The target is a DUF86 domain-containing protein from Bacillota.

Target sequence: MIEMIKKELDILEKYTEILSVAYTYDEEAFIHEPLIYGGAERFIILGLKSIVDVCRMVIDYCNFKRTDDYREMIRTLEYKKVYPSWLSESLVKNIKYIFTLKYDYLKYMNKKELYTLLEEIIRDFRHFKKYVLEYIV

Starting minibinder sequence: MAELRRSFDRIARRIEELGGREARRALRALRYQIAGLADGADDDDDADLARLARTFEAEADDLEERLRRRRRR

In silico complex, binder last:
């Protein structure tokens, strides 16, 4: 079980690295590069799905109260002191992006809003990995 | 399709200008973005996007080889 959690956190780190490269573009360059902003949208969504999967695995491994609500999964780990409230609040705010239509991400995403989100998302993904590893080791 | 070709060309040029560790980071990210084209395509574009992605993968391989040669000096 712990090895499966670690494997998913490694996947999250790969997504975070891709987003970090995207963030080396300034906003003007970012909004004019379809490969960059399309990739950023995709990897934000995949990263948030990885976080939900890790939350589910930690809840099962530690025998915490199960739920089907993604926000409750994220809050459960905060309640159990896996990570601080600031991370939980940020993840809960951003979980809505899981429901973005993946096959249209190149056309319909607000590119400036996406760019504004990048720094926060990268910070959150890195801290999530750090806190979860510290908890399960 | 022409927008994606131009985007790839600009990104590849930027990677080559970066050099070193930053170029390798950017190239790895580019490969994931290329792989995402096939996964993210709707049915209207699937064959064309898959062909384009394979072309971009080959060009990324060529770019990687050029970056390796430059690391010697």
């Amino acid at each position: 079980m712990i090895e499966m959690i670690k494997k998913e956190l490694d996947i999250l780190e790969k997504y975070t690295e891709i987003l970090s490269v995207a963030y080396t573009y300034d906003e003007e360059a970012f909004i004019h590069e379809p490969l960059i902003y399309g990739g950023a949208e995709r990897f934000i969504i995949l990263g948030l799905k990885s976080i939900v999967d890790v939350c589910r695995m930690v809840i099962d491994y530690c025998n915490f109260k199960r739920t089907d609500d993604y926000r409750e999964m994220i809050r459960t780990l905060e309640y159990k002191k896996v990570y601080p409230s600031w991370l939980s609040e940020s993840l809960v705010k951003n979980i809505k992006y899981i429901f973005t239509l993946k096959y249209d991400y190149l056309k319909y995403m607000n590119k400036k809003e996406l760019y504004t989100l990048l720094e926060e998302i990268i910070r959150d993904f890195r801290h999530f990995k750090k806190y979860v590893l510290e908890y399960i080791v | 399709m022409a927008e994606l070709r131009r985007s790839f060309d600009r990104i590849a040029r930027r990677i080559e200008e970066l050099g070193g560790r930053e170029a390798r980071r950017a190239l790895r990210a580019l490969r994931y973005q290329i792989a995402g084209l096939a996964d993210g395509a709707d049915d209207d574009d699937d064959a064309d996007l898959a062909r384009l992605a394979r072309t971009f993968e080959a060009e990324a391989d060529d770019l990687e080889e050029r970056l390796r040669r430059r690391r010697r000096r």

All structures and binding effects described here are computed predictions, and none has been measured.

The first design carries I11L in binder helix 1 and is predicted to weaken binding greatly. In the starting sequence, I11 rests against target L35 and I36, whereas the leucine variant cannot be placed on the target with confidence. The two side chains are similar in size and hydrophobicity, so the β-branched shape of isoleucine may be what fits here. The starting design remains the parent sequence, the best so far and the basis for the next comparison.

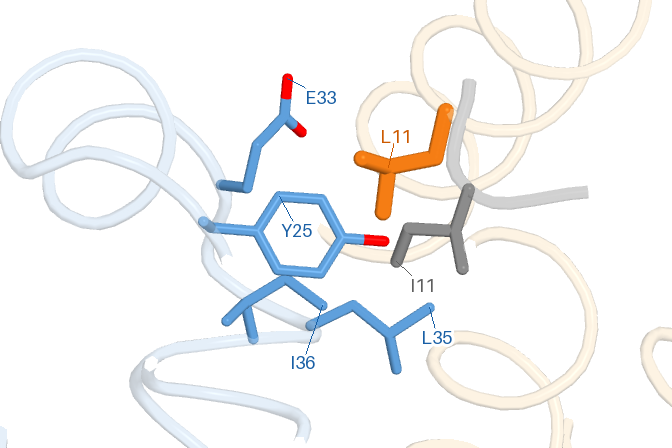
I11L is shown beside target Y25, E33, L35 and I36, with the old side chain in gray, the new one in orange and target residues in blue. Only one of the repeated predictions is pictured each time, with dashes for its possible hydrogen bonds; the text goes by what most predictions agree on, which may be fewer bonds.

With A29F and Y32D together in binder helix 2, computed binding goes up. A29 touches target I18 and V21, while the larger F29 leaves I18 and spreads across V21, A22, Y25 and I36. At binder position 32, aspartate keeps the tyrosine's contact with target I18 but gives up F43. The pose shifts, bringing binder L4, Q33 and D43 against target P34, L35 and R42, respectively. Binder S7 and R10 lose some packing, and binder R14 loses a hydrogen bond to target T24. Covering a largely nonpolar patch with a phenyl ring is a plausible source of the gain, although neither mutation is tested alone. Both enter the parent sequence.

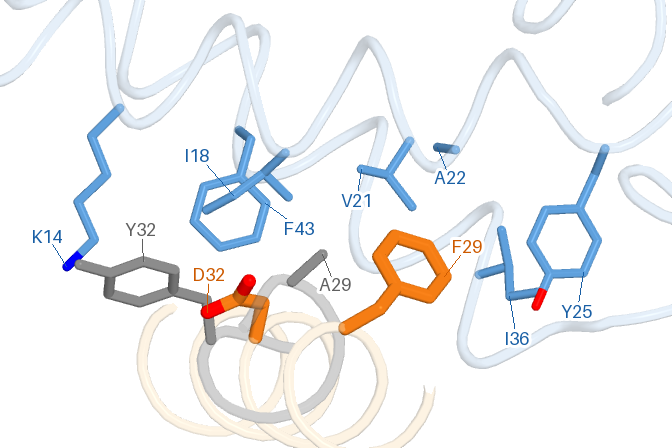
A29F and Y32D are shown with target I18, V21, A22, Y25, I36 and F43.

F29W makes the modelled interface deteriorate sharply. Tryptophan retains the phenylalanine's contacts with target V21, A22, Y25 and I36, and it both touches target I18 and forms a hydrogen bond to its backbone. Elsewhere, binder D43 stops packing against target R42. These contacts do not account for so large a decline, though the bulkier indole may fit the patch less comfortably. F29 is retained.

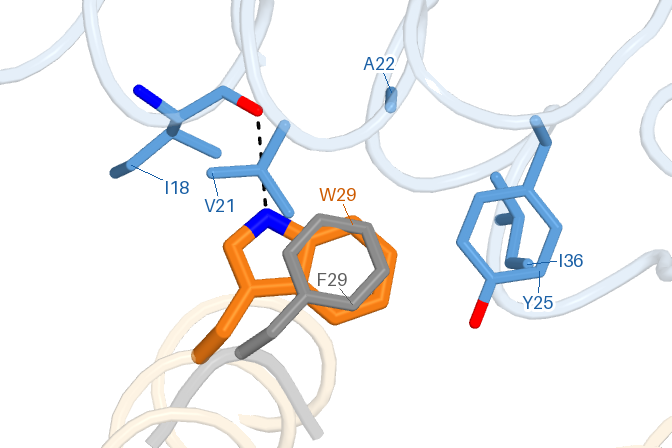
F29W is shown among target I18, V21, A22, Y25 and I36.

A design combining Q33K and G36Y in helix 2 is predicted to weaken binding substantially. In the parent sequence, Q33 lies against target L35 and G36 just grazes target R42 and F43. The variant has no reliable bound arrangement. A tyrosine may be too large for the space left by glycine, or a charged lysine may be poorly suited to the neighbourhood of target L35. Neither mutation is kept.

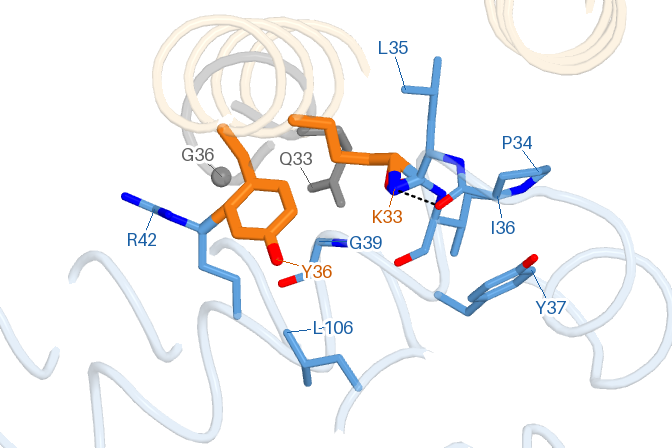
Q33K and G36Y are shown with target P34, L35, I36, Y37, G39 and R42.

When F29V is paired with G40A in helix 2, computed binding goes down steeply. V29 reaches only target V21, giving up the ring's contacts with A22, Y25 and I36. Binder position 40 stays marginal, with glycine skimming target R42 and alanine skimming R42 and Y103. Lost nonpolar coverage at position 29 is the likelier cause, but a contribution from G40A cannot be excluded. The parent sequence is unchanged.

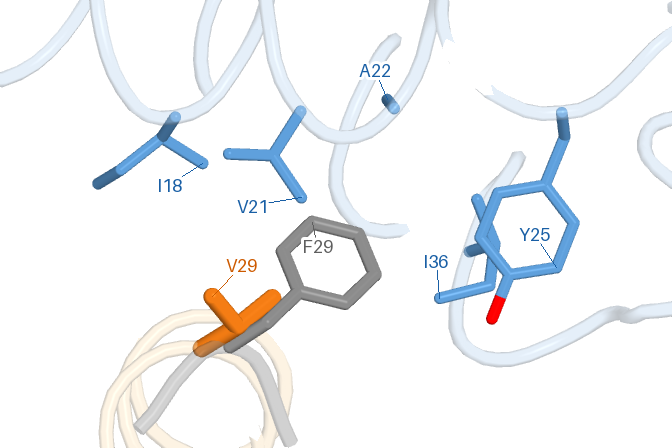
F29V is shown with target I18, V21, A22, Y25 and I36.

The next design introduces E3L in helix 1 and F29Y in helix 2, and the modelled interface deteriorates severely. Beforehand, binder E3 makes only a glancing contact with target P34, while F29 covers the patch around target V21 and Y25. Afterwards, the binder's placement is too uncertain to assign contacts. The tyrosine hydroxyl may be costly to bury on this surface, although its effect cannot be separated from that of E3L. Both mutations are discarded.

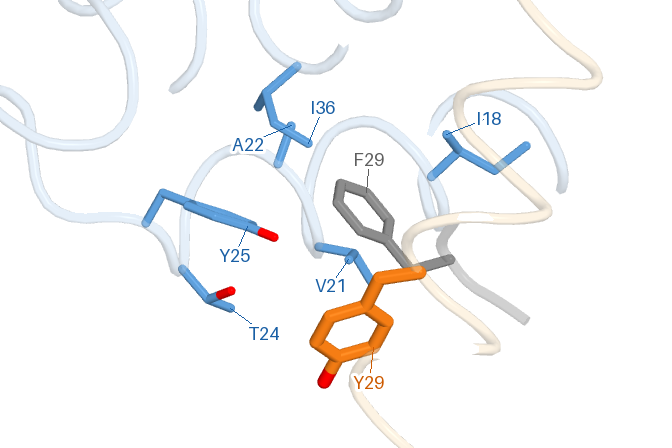
F29Y is shown alongside target V21, A22, T24, Y25 and I36.

Together, L4Y in helix 1 and D39S in helix 2 are predicted to strengthen binding. Y4 sits against target P34 and L35, as the leucine does, and neighbouring binder E3 now also packs against P34. S39 replaces the aspartate's salt bridge to target R42 with a hydrogen bond, staying against that arginine but losing contact with target L46. Aromatic rings often stack well on proline, and serine may engage the arginine at a lower desolvation cost, so either mutation could be responsible. This design becomes the parent sequence.

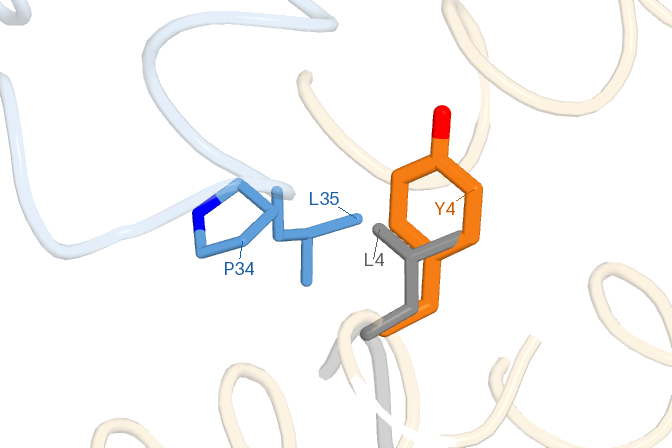
L4Y is shown next to target P34 and L35.

With S7A in helix 1 and S39E in helix 2, computed binding goes down markedly. In the parent sequence, S7 forms hydrogen bonds to target E33 and the backbone of L35, and S39 forms one to target R42. No dependable pose emerges for the variant. Alanine lacks the hydroxyl that probably helps position helix 1, and glutamate may be too long for position 39 despite its complementary charge. Both serines stay.

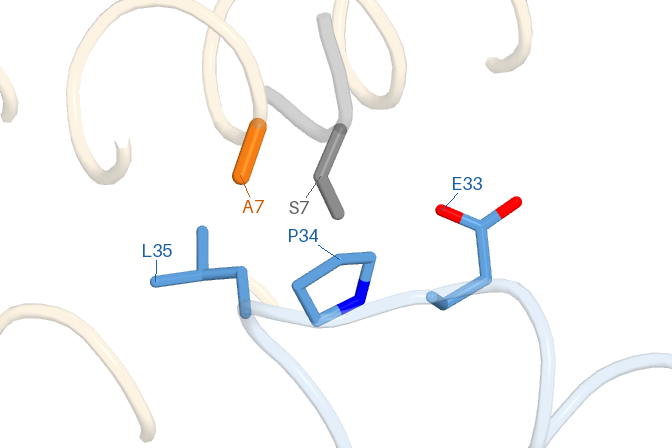
S7A is shown with target E33, P34 and L35.

Combining R10A in helix 1 with D43R in helix 2 is predicted to weaken binding greatly. Binder R10 forms a salt bridge with target E33 and a hydrogen bond to the backbone of target H32, while binder D43 pairs with target R42. The variant cannot be confidently positioned. It removes the charge at position 10 and reverses the one facing R42, so lost charge complementarity is a reasonable explanation. Neither mutation is carried forward.

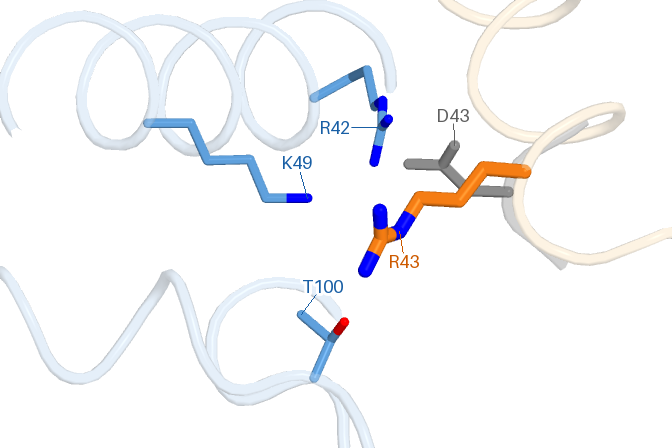
D43R, laid onto the earlier design's pose, is shown with target R42, K49 and T100.

The modelled interface deteriorates sharply when helix 1 carries Y4F and R10V.

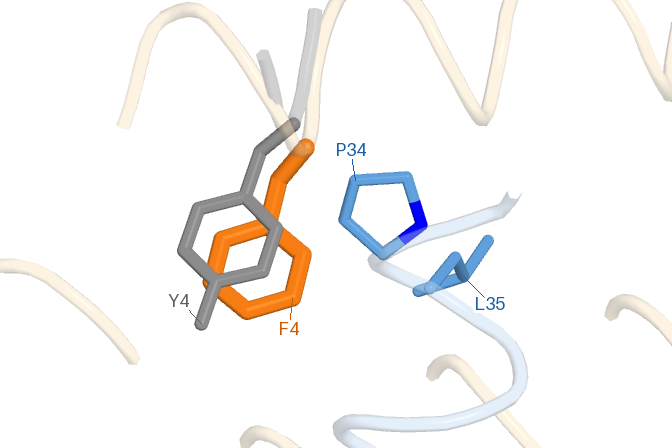
Y4F is shown beside target P34 and L35.

D44A, a single mutation in helix 2, sends computed binding far down. Neither aspartate nor alanine makes a persistent target contact at this position. Elsewhere, binder S39 and D43 lose their packing against target R42, while binder S7 gains packing against target E33 and P34. Direct contacts do not explain the result, which may reflect a change in how helix 2 sits against the target. D44 is kept.

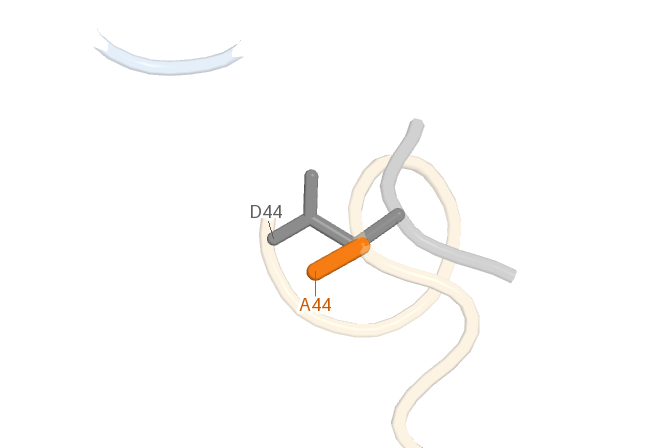
D44A is shown with no target residue close enough to be drawn.

A design with F8I and R10T in helix 1 is predicted to weaken binding by a wide margin. In the parent sequence, F8 leans on target L35 and R10 reaches target H32 and E33, but the variant's bound position is unresolved. Threonine cannot reproduce the arginine's salt bridge, and isoleucine may fill the ring's space poorly. Both new residues are also β-branched, which may make the helix less stable. The parent sequence stands.

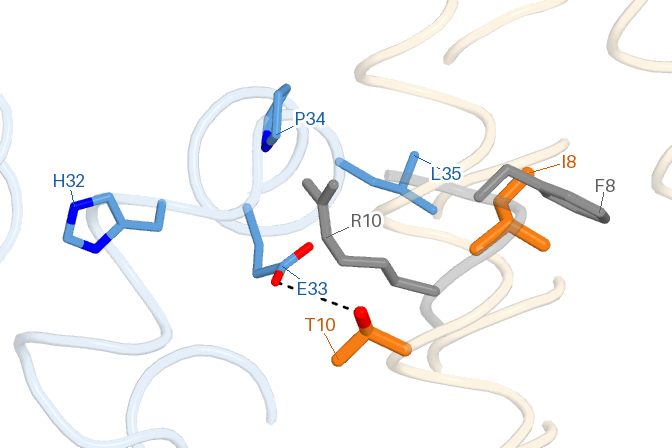
R10T and F8I are shown with target H32, E33, P34 and L35.

With R10S alone, computed binding goes down sharply. The short serine only brushes target E33, losing both the salt bridge to that residue and the hydrogen bond to the backbone of target H32. New packing between binder S7 and target L35 does not compensate. This design isolates position 10 and suggests that the reach and charge of arginine matter, consistent with the paired designs that place alanine, valine or threonine there. R10 remains.

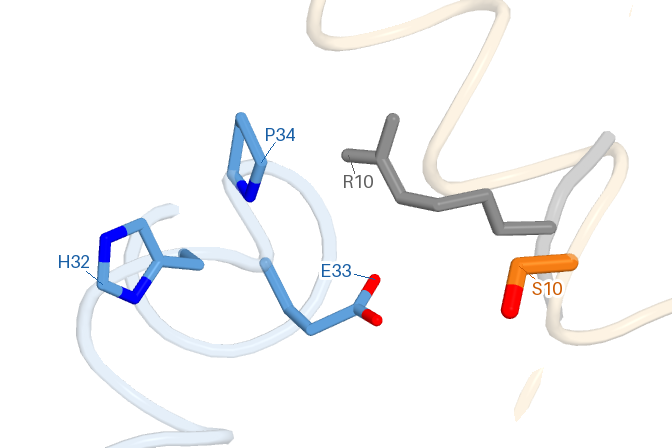
R10S is shown near target H32, E33 and P34.

Q33L is introduced in helix 2, and the modelled interface improves. Glutamine contacts target L35, whereas leucine contacts both L35 and I36. Binder D43 loses its packing against target R42 but keeps the salt bridge. The gain probably comes from replacing a polar amide with a hydrocarbon side chain on a nonpolar surface that binder F8, I11 and F29 already help to cover. L33 joins the parent sequence.

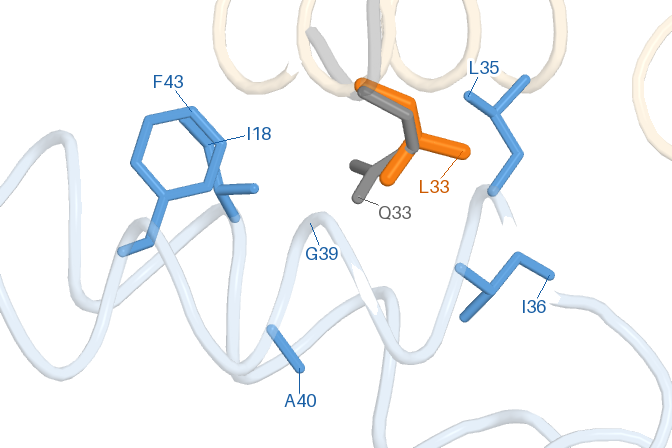
Q33L is shown among target I18, L35, I36, G39, A40 and F43.

The helix 2 mutations D32F and S39Y are predicted to weaken binding considerably. F32 touches target I18, as the aspartate does, and finds no new partner. Y39 lies against target R42 and L46 but loses the serine's hydrogen bond to R42. The added bulk may be a poor exchange for that polar interaction, though the effects of the two rings cannot be separated. Neither is adopted.

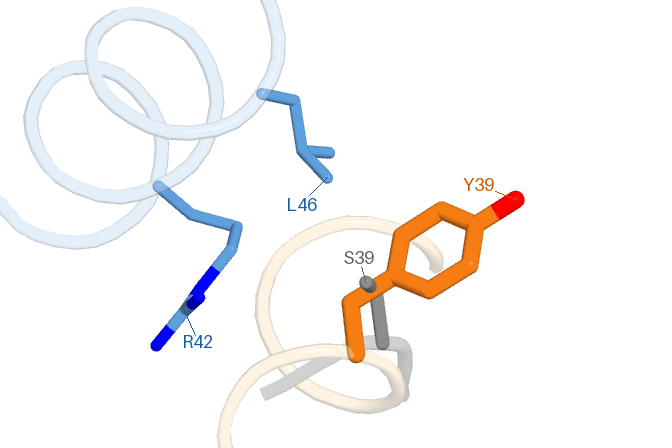
S39Y is shown with target R42 and L46.

With D43E and D44E in helix 2, computed binding stays about the same. E43 preserves the salt bridge to target R42, packs against it and forms a further salt bridge to target K49. E44 touches target K102, whereas D44 has no lasting contact. These added interactions may be offset by the cost of ordering longer, more flexible side chains. The parent sequence keeps both aspartates.

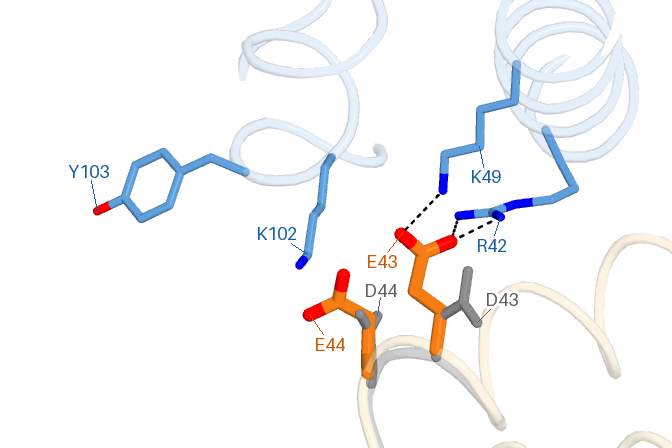
D43E and D44E are shown with target R42, K49, K102 and Y103.

When F29M accompanies D44E in helix 2, the modelled interface deteriorates greatly. Methionine holds on to target V21, A22 and Y25 but loses the phenylalanine's contact with I36. Binder position 44 has no stable target contact before or after. Because D44E is tolerated alongside D43E, loss of the rigid ring is the more likely cause, although F29M is not tested alone. Both mutations are dropped.

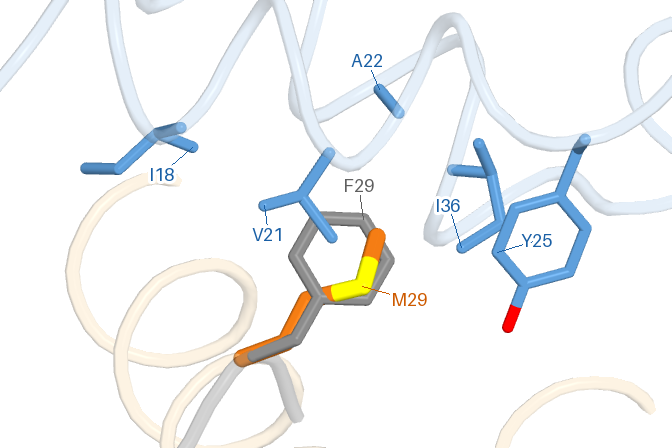
F29M is shown with target I18, V21, A22, Y25 and I36.

The best design overall is the parent sequence established by Q33L, which carries L4Y, A29F, Y32D, Q33L and D39S. Its computed binding is far better than that of the starting design, and its interface is predicted with confidence.

Final sequence: MAEYRRSFDRIARRIEELGGREARRALRFLRDLIAGLASGADDDDDADLARLARTFEAEADDLEERLRRRRRR

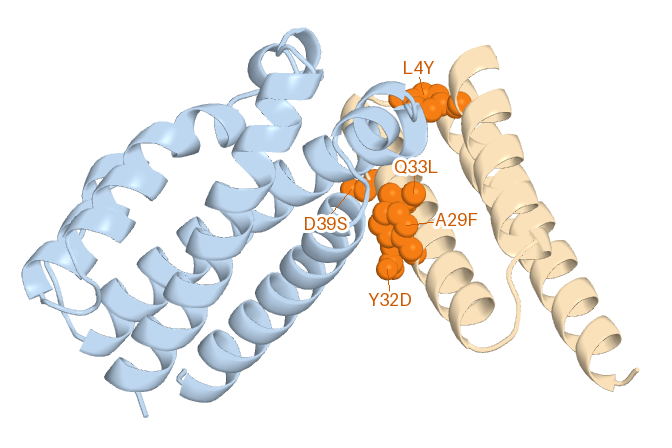
The whole final complex is shown with the target in pale blue, the binder in pale orange and the side chains that differ from the start as orange spheres.

The predictions favor a binder that covers the target's nonpolar surface with closely fitting side chains. Binder Y4, F8, I11 and L33 gather around target L35, with Y4 extending to P34, and I11 and L33 to I36. Binder F29 continues this surface across target V21, A22 and Y25. The preferred residues are isoleucine at position 11, phenylalanine at 29 and a nonpolar leucine at 33. Around this core, the models favor polar groups of suitable reach: binder S7 for target E33 and the L35 backbone, binder R10 for target E33 and the H32 backbone, and a small hydrogen-bonding residue at binder position 39 with an acidic one at 43 for target R42. Support for binder Y4, S7, F8, D32 and S39 comes only from paired mutations and is less direct.

The predictions argue most clearly against shortening binder R10, replacing I11 with leucine, enlarging F29 to tryptophan and changing D44 to alanine, even though D44 has no steady partner on the target. Designs with valine, methionine or tyrosine at binder position 29, new aromatic rings at 32, 36 or 39, or positive charges at 33 or 43 also fare poorly, in each case alongside a second mutation. Extra contacts alone do not ensure better computed binding, which appears to depend on matching shape in the nonpolar core and preserving the polar interactions around it.